Side-chain replacements in a minibinder against a gamma carbonic anhydrase family protein

The target is a gamma carbonic anhydrase family protein. Its site combines a patch of mostly small hydrophobic residues, an exposed strand edge, and a charged loop leading into a helix.

Target sequence: MLRSFEGSEPDVADTAHVDETAVVIGDVVLEADASVWPNATLRGDHGRIVVGEGANVQDNAVLHEDAELESSATVGHSAIAHDATVGERALVGMNAVVLDGARVGEGAVVAAGSVVTEGTEVPPSTLVAGSPAEPKGEVDDPRLEATADRYVELATRHEEGSERLDG

Starting binder, 71 residues: SVTIIITYAQYMRFLMRASEFDNYSYVVKFVSNDGGGDVDDDRYELTARNEDNGGDDVEETRRVLNYLVSN

The two are predicted to dock like this:
Amino acid sequence: MLRSFEGSEPDVADTAHVDETAVVIGDVVLEADASVWPNATLRGDHGRIVVGEGANVQDNAVLHEDAELESSATVGHSAIAHDATVGERALVGMNAVVLDGARVGEGAVVAAGSVVTEGTEVPPSTLVAGSPAEPKGEVDDPRLEATADRYVELATRHEEGSERLDG
Amino acid sequence: SVTIIITYAQYMRFLMRASEFDNYSYVVKFVSNDGGGDVDDDRYELTARNEDNGGDDVEETRRVLNYLVSN
Repeated sequence: MLRSFEGSEPDVADTAHVDETAVVIGDVVLEADASVWPNATLRGDHGRIVVGEGANVQDNAVLHEDAELESSATVGHSAIAHDATVGERALVGMNAVVLDGARVGEGAVVAAGSVVTEGTEVPPSTLVAGSPAEPKGEVDDPRLEATADRYVELATRHEEGSERLDG
Repeated sequence: SVTIIITYAQYMRFLMRASEFDNYSYVVKFVSNDGGGDVDDDRYELTARNEDNGGDDVEETRRVLNYLVSN
């Protein structure tokens, strides 16, 4: 469901996918092949939200304030990015929280359930975990964007092979 | 340090549990795909190191790794 807010309305690329149950409000940009999944909330009423090319916002995830996902970034199930940046090909694990002013560097991984606290800069290719999230190691994974690519393919399958059934 | 070879499913389980241990650091490295591109055929090296002691307890570290990746 797309809604305007005070004259701002979502700008959704032709190839972007938005589930009918997702809520997308106001100043939100969904770039080519971006995808937003069931019950996700993108509320662009206090800053701009950008979901970059091929990036995905999974089921029940929340983006609010100046949240930005760079190309091929993943925000996992029930994760939150609030006034934060998720870098190119980065993975925010399910149920993780990325707080105001934080940046998850390119190819970095936030372990499931972790809290990346305000203003934290996660270096590129770094695994962070915990609450507060701290460096736990490194990621050498040239296929890291494969999760994002799977969601781009899955979005096409939903557009072509899924229909609403009442009852 | 201890290194094991894990599947994609084990890698995902590791990610769900990595925060449970404050005294370990990890390296995850993609190694191979044996089945033509399906992520279920991906293989990774997961290396764990205990950062709190001056020596590695390989047996304890292996038990931690097995917990992190198992059901």

All structures and binding outcomes here are computed estimates, and none has been measured.

Every target residue discussed is numbered above 90, so lower numbers belong to the binder. At the start, the binder's first helix lays F14, L15, M16 and S19 on the hydrophobic patch. Its second strand, through Y26, V28 and F30, pairs with the backbone of target K136, E138 and D140, and the following loop meets R143 and R150. Each round modifies the incumbent, the best design so far.

Round 1. V39F seems to leave predicted affinity intact. The loop valine rests against target R150, and phenylalanine keeps that contact while also reaching T147. The added surface brings no clear benefit, so the incumbent keeps valine.

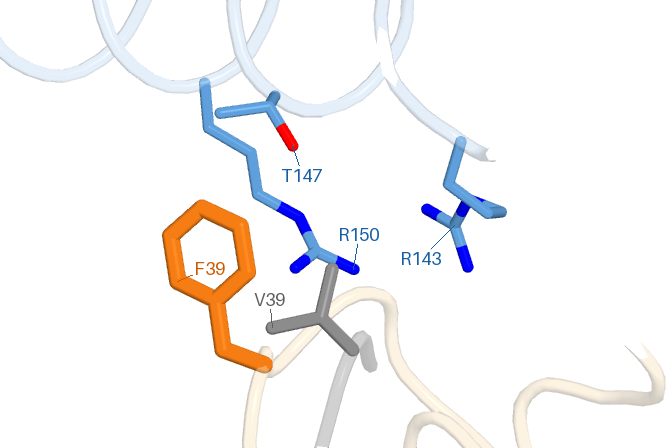
V39F beside target R143, T147 and R150, with the old side chain gray, the new one orange and target residues blue. Each close-up shows one of several predicted models, with close polar atoms joined by dashes; some don't hold up in repeat predictions, and the text doesn't count them.

Round 2. For M16I+S19T+F21W, the computed effect on binding is unfavorable. In the incumbent, M16 lies against target M94 and A112, S19 meets A129, and F21 grazes K136. The variant cannot be placed reliably, so its contacts are unknown. Two beta-branched residues may strain the helix, but the bulky loop tryptophan could also be responsible. The set is dropped.

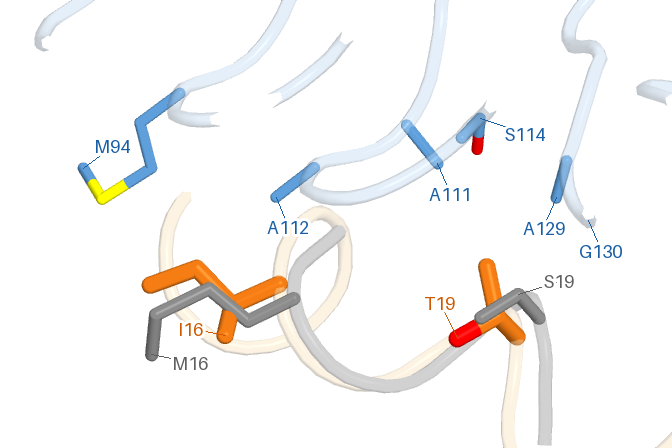
M16I and S19T near target M94, A112 and A129.

Round 3. The A18V mutant looks like an improvement in the prediction. This first-helix position makes only glancing contact with target A111 and A129, before and after. Nearby, binder Y26 moves its packing from L127 to K136. A slightly larger nonpolar group may fit the patch better, though the contacts hardly explain the gain. A18V is carried forward.

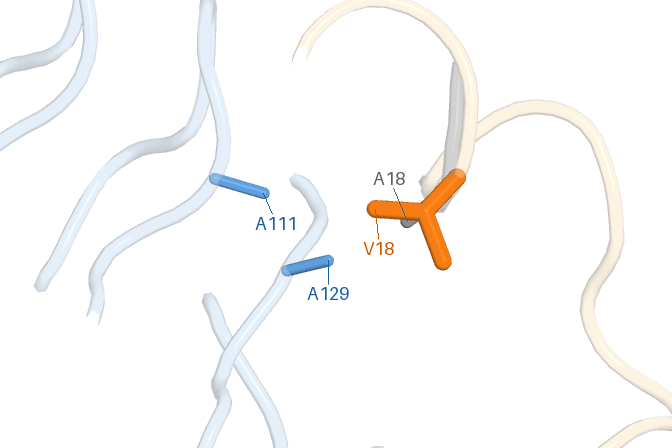
A18V with target A111 and A129.

Round 4. The V27K+F30K variant is predicted to bind the target worse. Position 27 only brushes target E138 either way. F30 packs along D141, P142 and R143 and shares a backbone hydrogen bond with D140, whereas K30 retains just the R143 contact. Binder G37 and D42 also lose their bonds to R143. Exchanging a ring for a positive charge beside arginine is a plausible cost, although the two replacements are not separated. Neither is kept.

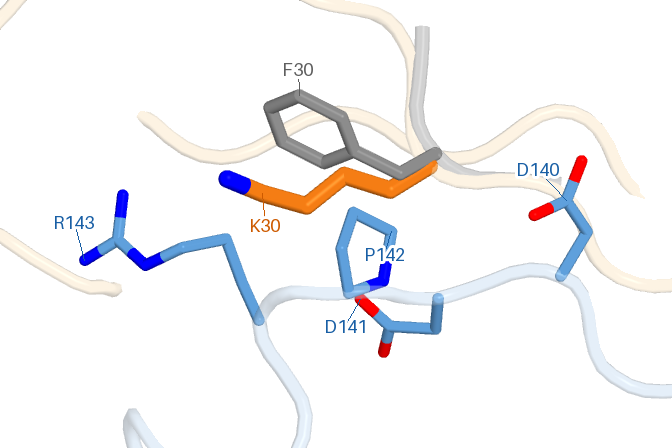
F30K against target D140, D141, P142 and R143.

Round 5. Modelled binding after Y8G+S25P is much weaker. Glycine removes the hydrogen bond from Y8 to target T147, while position 25 stays at the margin near K136. The binder loop loses contacts too, including a D40 salt bridge to R150. Glycine tends to loosen helices and proline to disrupt strands, so either could damage the fold. The incumbent stands.

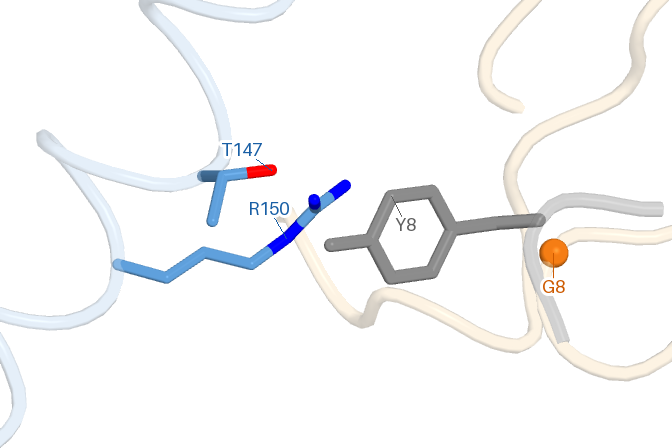
Y8G with target T147 and R150.

Round 6. With V28I+F30W, predicted binding gets better. Both strand positions keep their backbone bonds to the target, and tryptophan covers D141, P142 and R143 as phenylalanine does. The salt bridge from binder D22 to K136 disappears. Larger hydrophobic side chains may fill the same space more fully, though which one matters is unresolved. Both enter the incumbent.

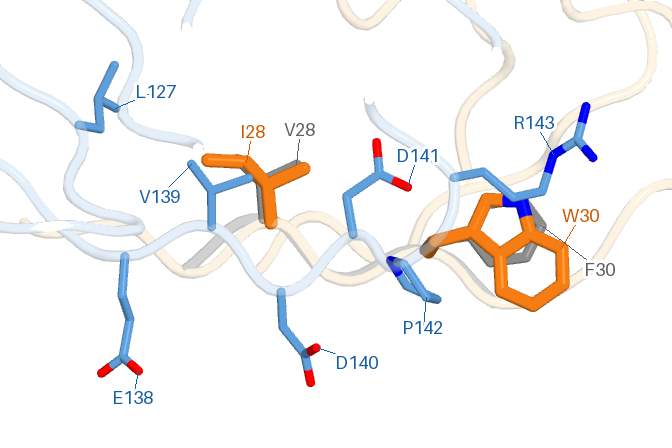
V28I and F30W beside target L127 and the stretch from E138 to R143.

Round 7. M16Q+I28V+W30F seems to diminish predicted affinity sharply. This undoes the previous round and puts a polar amide beside target M94 and A112. The strand pairing survives, but binder L15 loses its backbone bond to A112. Since the drop looks larger than the earlier gain, glutamine probably adds a penalty of its own on the hydrophobic patch. The variant is discarded.

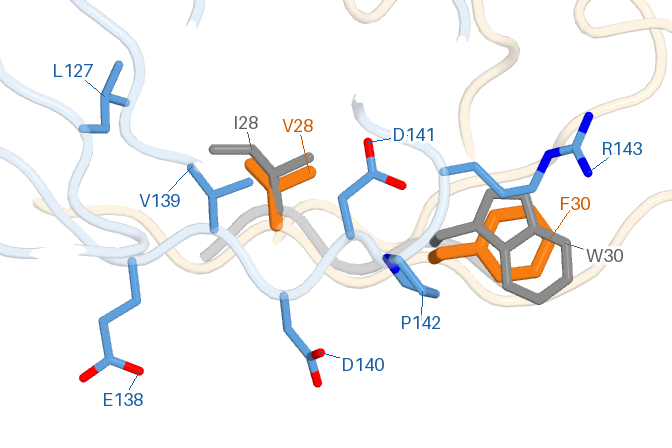
I28V and W30F near target L127, E138, D140 and P142.

Round 8. The modelled effect of F14L+S25K+N33Y on binding is unfavorable. Leucine fails to hold the contact that F14 makes with target L127. K25 packs against K136, bringing like charges together, and Y33 gives up a faint contact with R143, which also loses its bond to binder G37. Any of these could contribute, and none is retained.

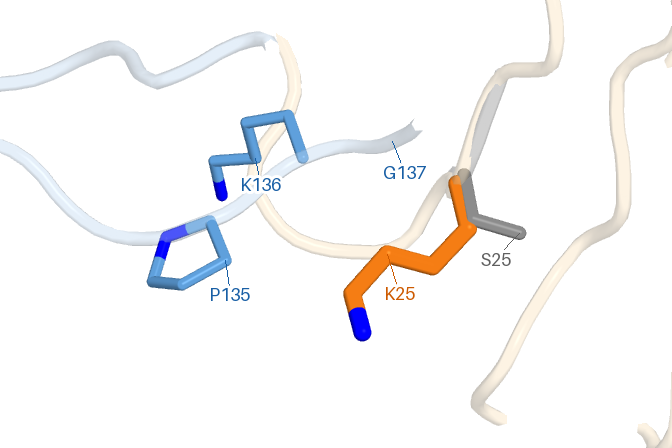
S25K beside target P135, K136 and G137.

Round 9. In the model, V27A+N33M+D42T looks like a step backward. D42 forms a salt bridge with target R143, while neutral threonine only skims A146 and R150. Positions 27 and 33 have little contact to lose. New packing appears elsewhere, but the backbone bonds from W30 to D140 and from G37 to R143 go. Lost charge pairing is a reasonable, unproven explanation. The incumbent is unchanged.

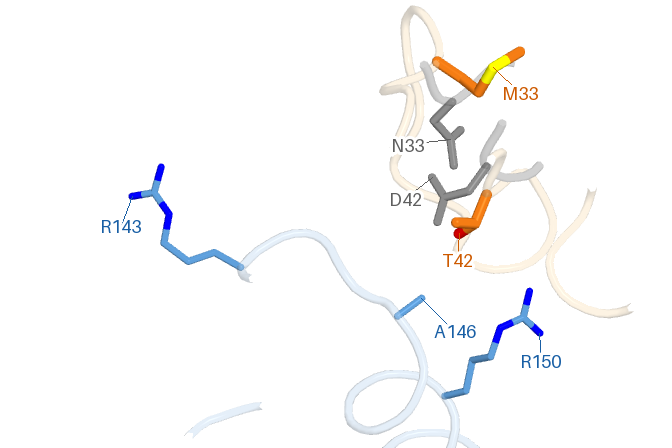
D42T and N33M with target R143, A146 and R150.

Round 10. The Y26F variant is expected to bind the target worse. The backbone bonds to target K136 and E138 persist, but the ring no longer packs against K136, and a new bond from the binder's F21 backbone to that lysine does not compensate. The tyrosine hydroxyl has no evident hydrogen-bond partner on the target, so it may help by orienting the ring. Tyrosine stays.

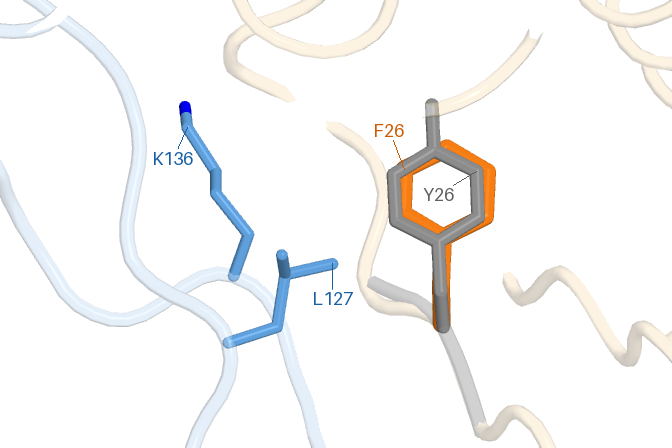
Y26F with target L127 and K136.

Round 11. Computed binding after E51V is about the same. Neither side chain at this loop position makes lasting contact with the target, which probably explains why losing the charge matters so little. The replacement is not adopted.

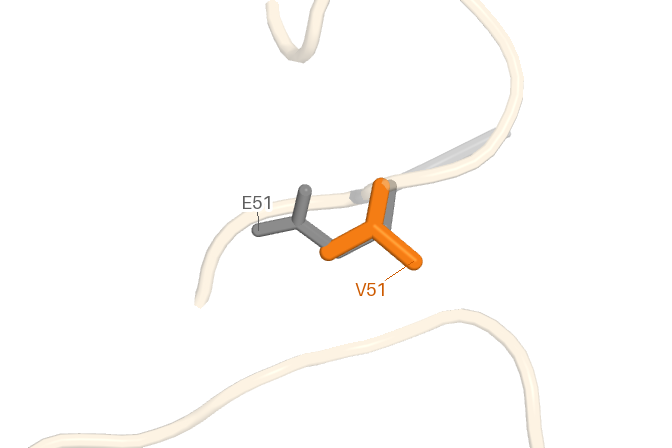
E51V, with no target residue close enough to be drawn.

Round 12. When it comes to G37K+R62Q+N66D, predicted binding gets better. G37 bonds through its backbone to target R143, whereas K37 sits loosely near R150 and E153. Positions 62 and 66, on the second helix, make no stable target contact, although their replacements make that helix more negative.

The binder also shifts on the target. M16 settles against A112, and K136 gains a hydrogen bond from the F21 backbone and a salt bridge from D22, while W30 leaves D140, D141 and P142. The benefit may come from this reseating and cannot be assigned to one replacement. All three are carried forward.

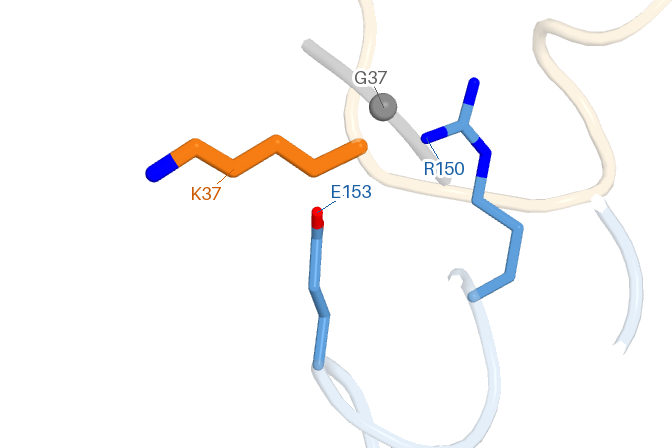
G37K near target R150 and E153, with the old binder laid onto the new pose.

Round 13. Y26A appears to diminish computed affinity greatly. Alanine preserves the backbone bonds to target K136 and E138 but loses the ring's packing on L127 and K136. Binder F21 and D22 release K136, and I28 leaves L127, although W30 regains contacts around D140. Together with Y26F, this suggests that the whole tyrosine organizes this region. The incumbent holds.

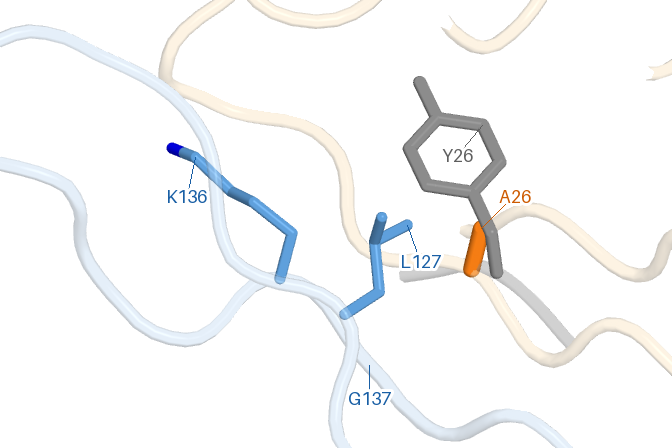
Y26A beside target L127, K136 and G137.

Round 14. V18L+D38Q has an unfavorable predicted effect on binding. Leucine presses on target A111, L127, A129 and K136, where valine makes only light contacts, but Y26 loses its packing on K136 and I28 on L127. In the loop, Q38 trades a salt bridge with R157 for a backbone bond to R150. Leucine may crowd its neighbors, the lost charge may matter, or both. The pair is set aside.

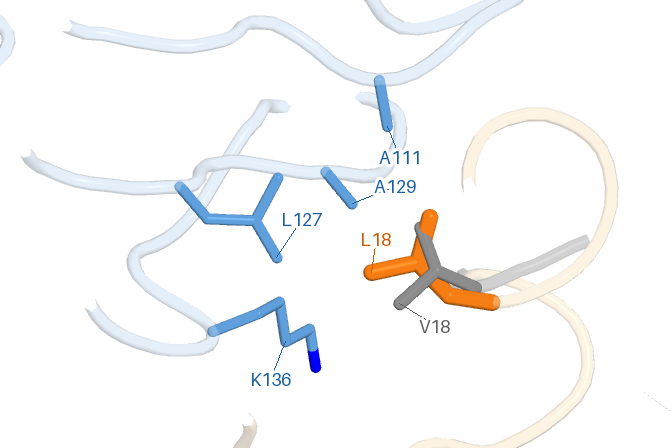
V18L among target A111, L127, A129 and K136.

Round 15. The F14P mutant looks like a large step backward in the prediction. F14 rests on target L127, and with proline no dependable bound arrangement emerges. Proline removes the aromatic ring and a backbone hydrogen-bond donor, so it likely distorts the helix that also presents L15 and M16. Phenylalanine remains.

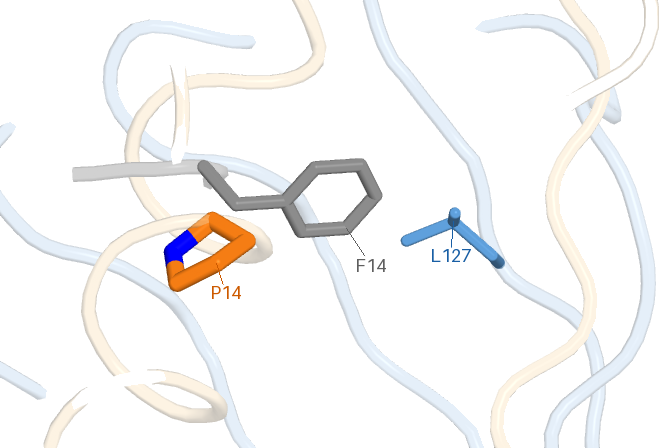
F14P with target L127.

Round 16. The I28T+N33E variant is modelled to bind the target far worse. Threonine keeps the strand pairing and even adds a hydrogen bond to the backbone of target E138, but loses isoleucine's packing on L127. Y26 also leaves L127, and W30 leaves L144 and E145. Position 33 loses a slight contact with R150. A disrupted hydrophobic cluster is a likely cause, though glutamate may share the blame. Neither replacement is kept.

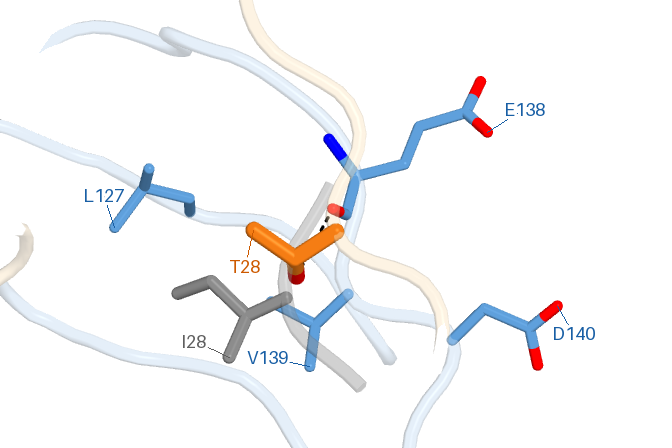
I28T beside target L127, E138, V139 and D140.

Round 17. Predicted binding after G36E is weaker. The G36 backbone hydrogen-bonds to target R150, while glutamate finds no steady partner despite its complementary charge. Binder F21 loses its bond to K136, I28 leaves L127, and W30 moves back toward D140. Glycine may permit a loop shape that glutamate cannot easily adopt, and it stays.

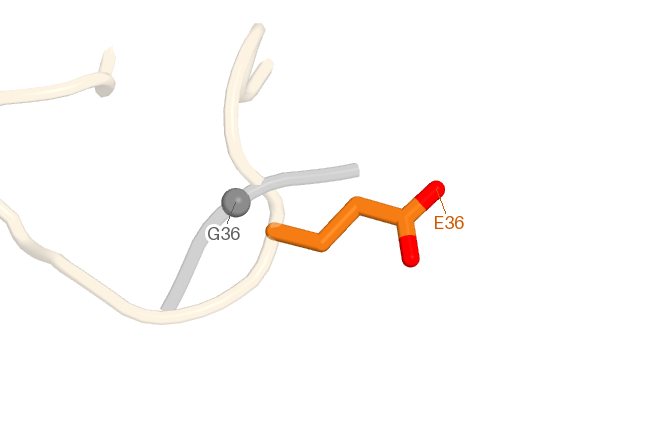
G36E, with the old binder laid onto the new pose and no target residue close enough to be drawn.

The best design is the incumbent from round 12, carrying A18V+V28I+F30W+G37K+R62Q+N66D. It is predicted to bind far better than the start, and its interface is modelled with confidence.

Final sequence: SVTIIITYAQYMRFLMRVSEFDNYSYVIKWVSNDGGKDVDDDRYELTARNEDNGGDDVEETQRVLDYLVSN

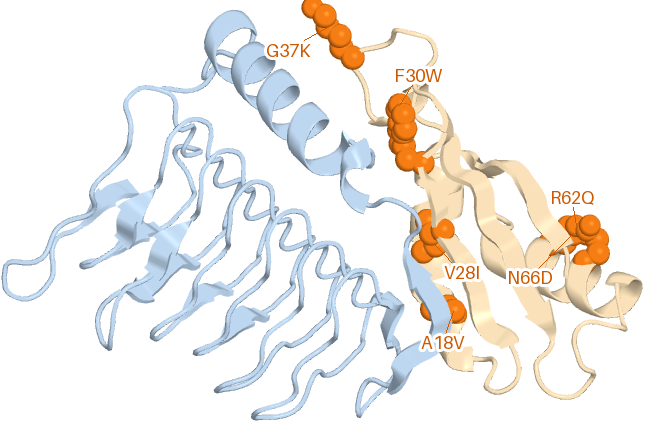
The whole final complex, with the target pale blue, the binder pale orange and side chains that differ from the start as orange spheres.

For this target, the predictions favor a binder strand that pairs with K136, E138 and D140 and carries substantial side chains: tyrosine at 26 over L127 and K136, and isoleucine at 28 on L127 together with tryptophan at 30 against L144 to A146. They favor an intact helix presenting hydrophobic F14, L15 and M16 to the patch, with a modest valine at 18. Around this core, the best model pairs acidic D22, D38 and D42 with target K136, R157 and R150, respectively, and keeps glycine at 36. K37, Q62 and D66 are supported only as a group.

The predictions disfavor trimming Y26, placing proline in the contact helix or giving position 36 a glutamate. Variants with polar residues at 16, 28 or 30, or without the acids at 38 or 42, also fare worse, though always alongside other replacements. An extra contact is not expected to pay when it costs the packing around target L127 and K136.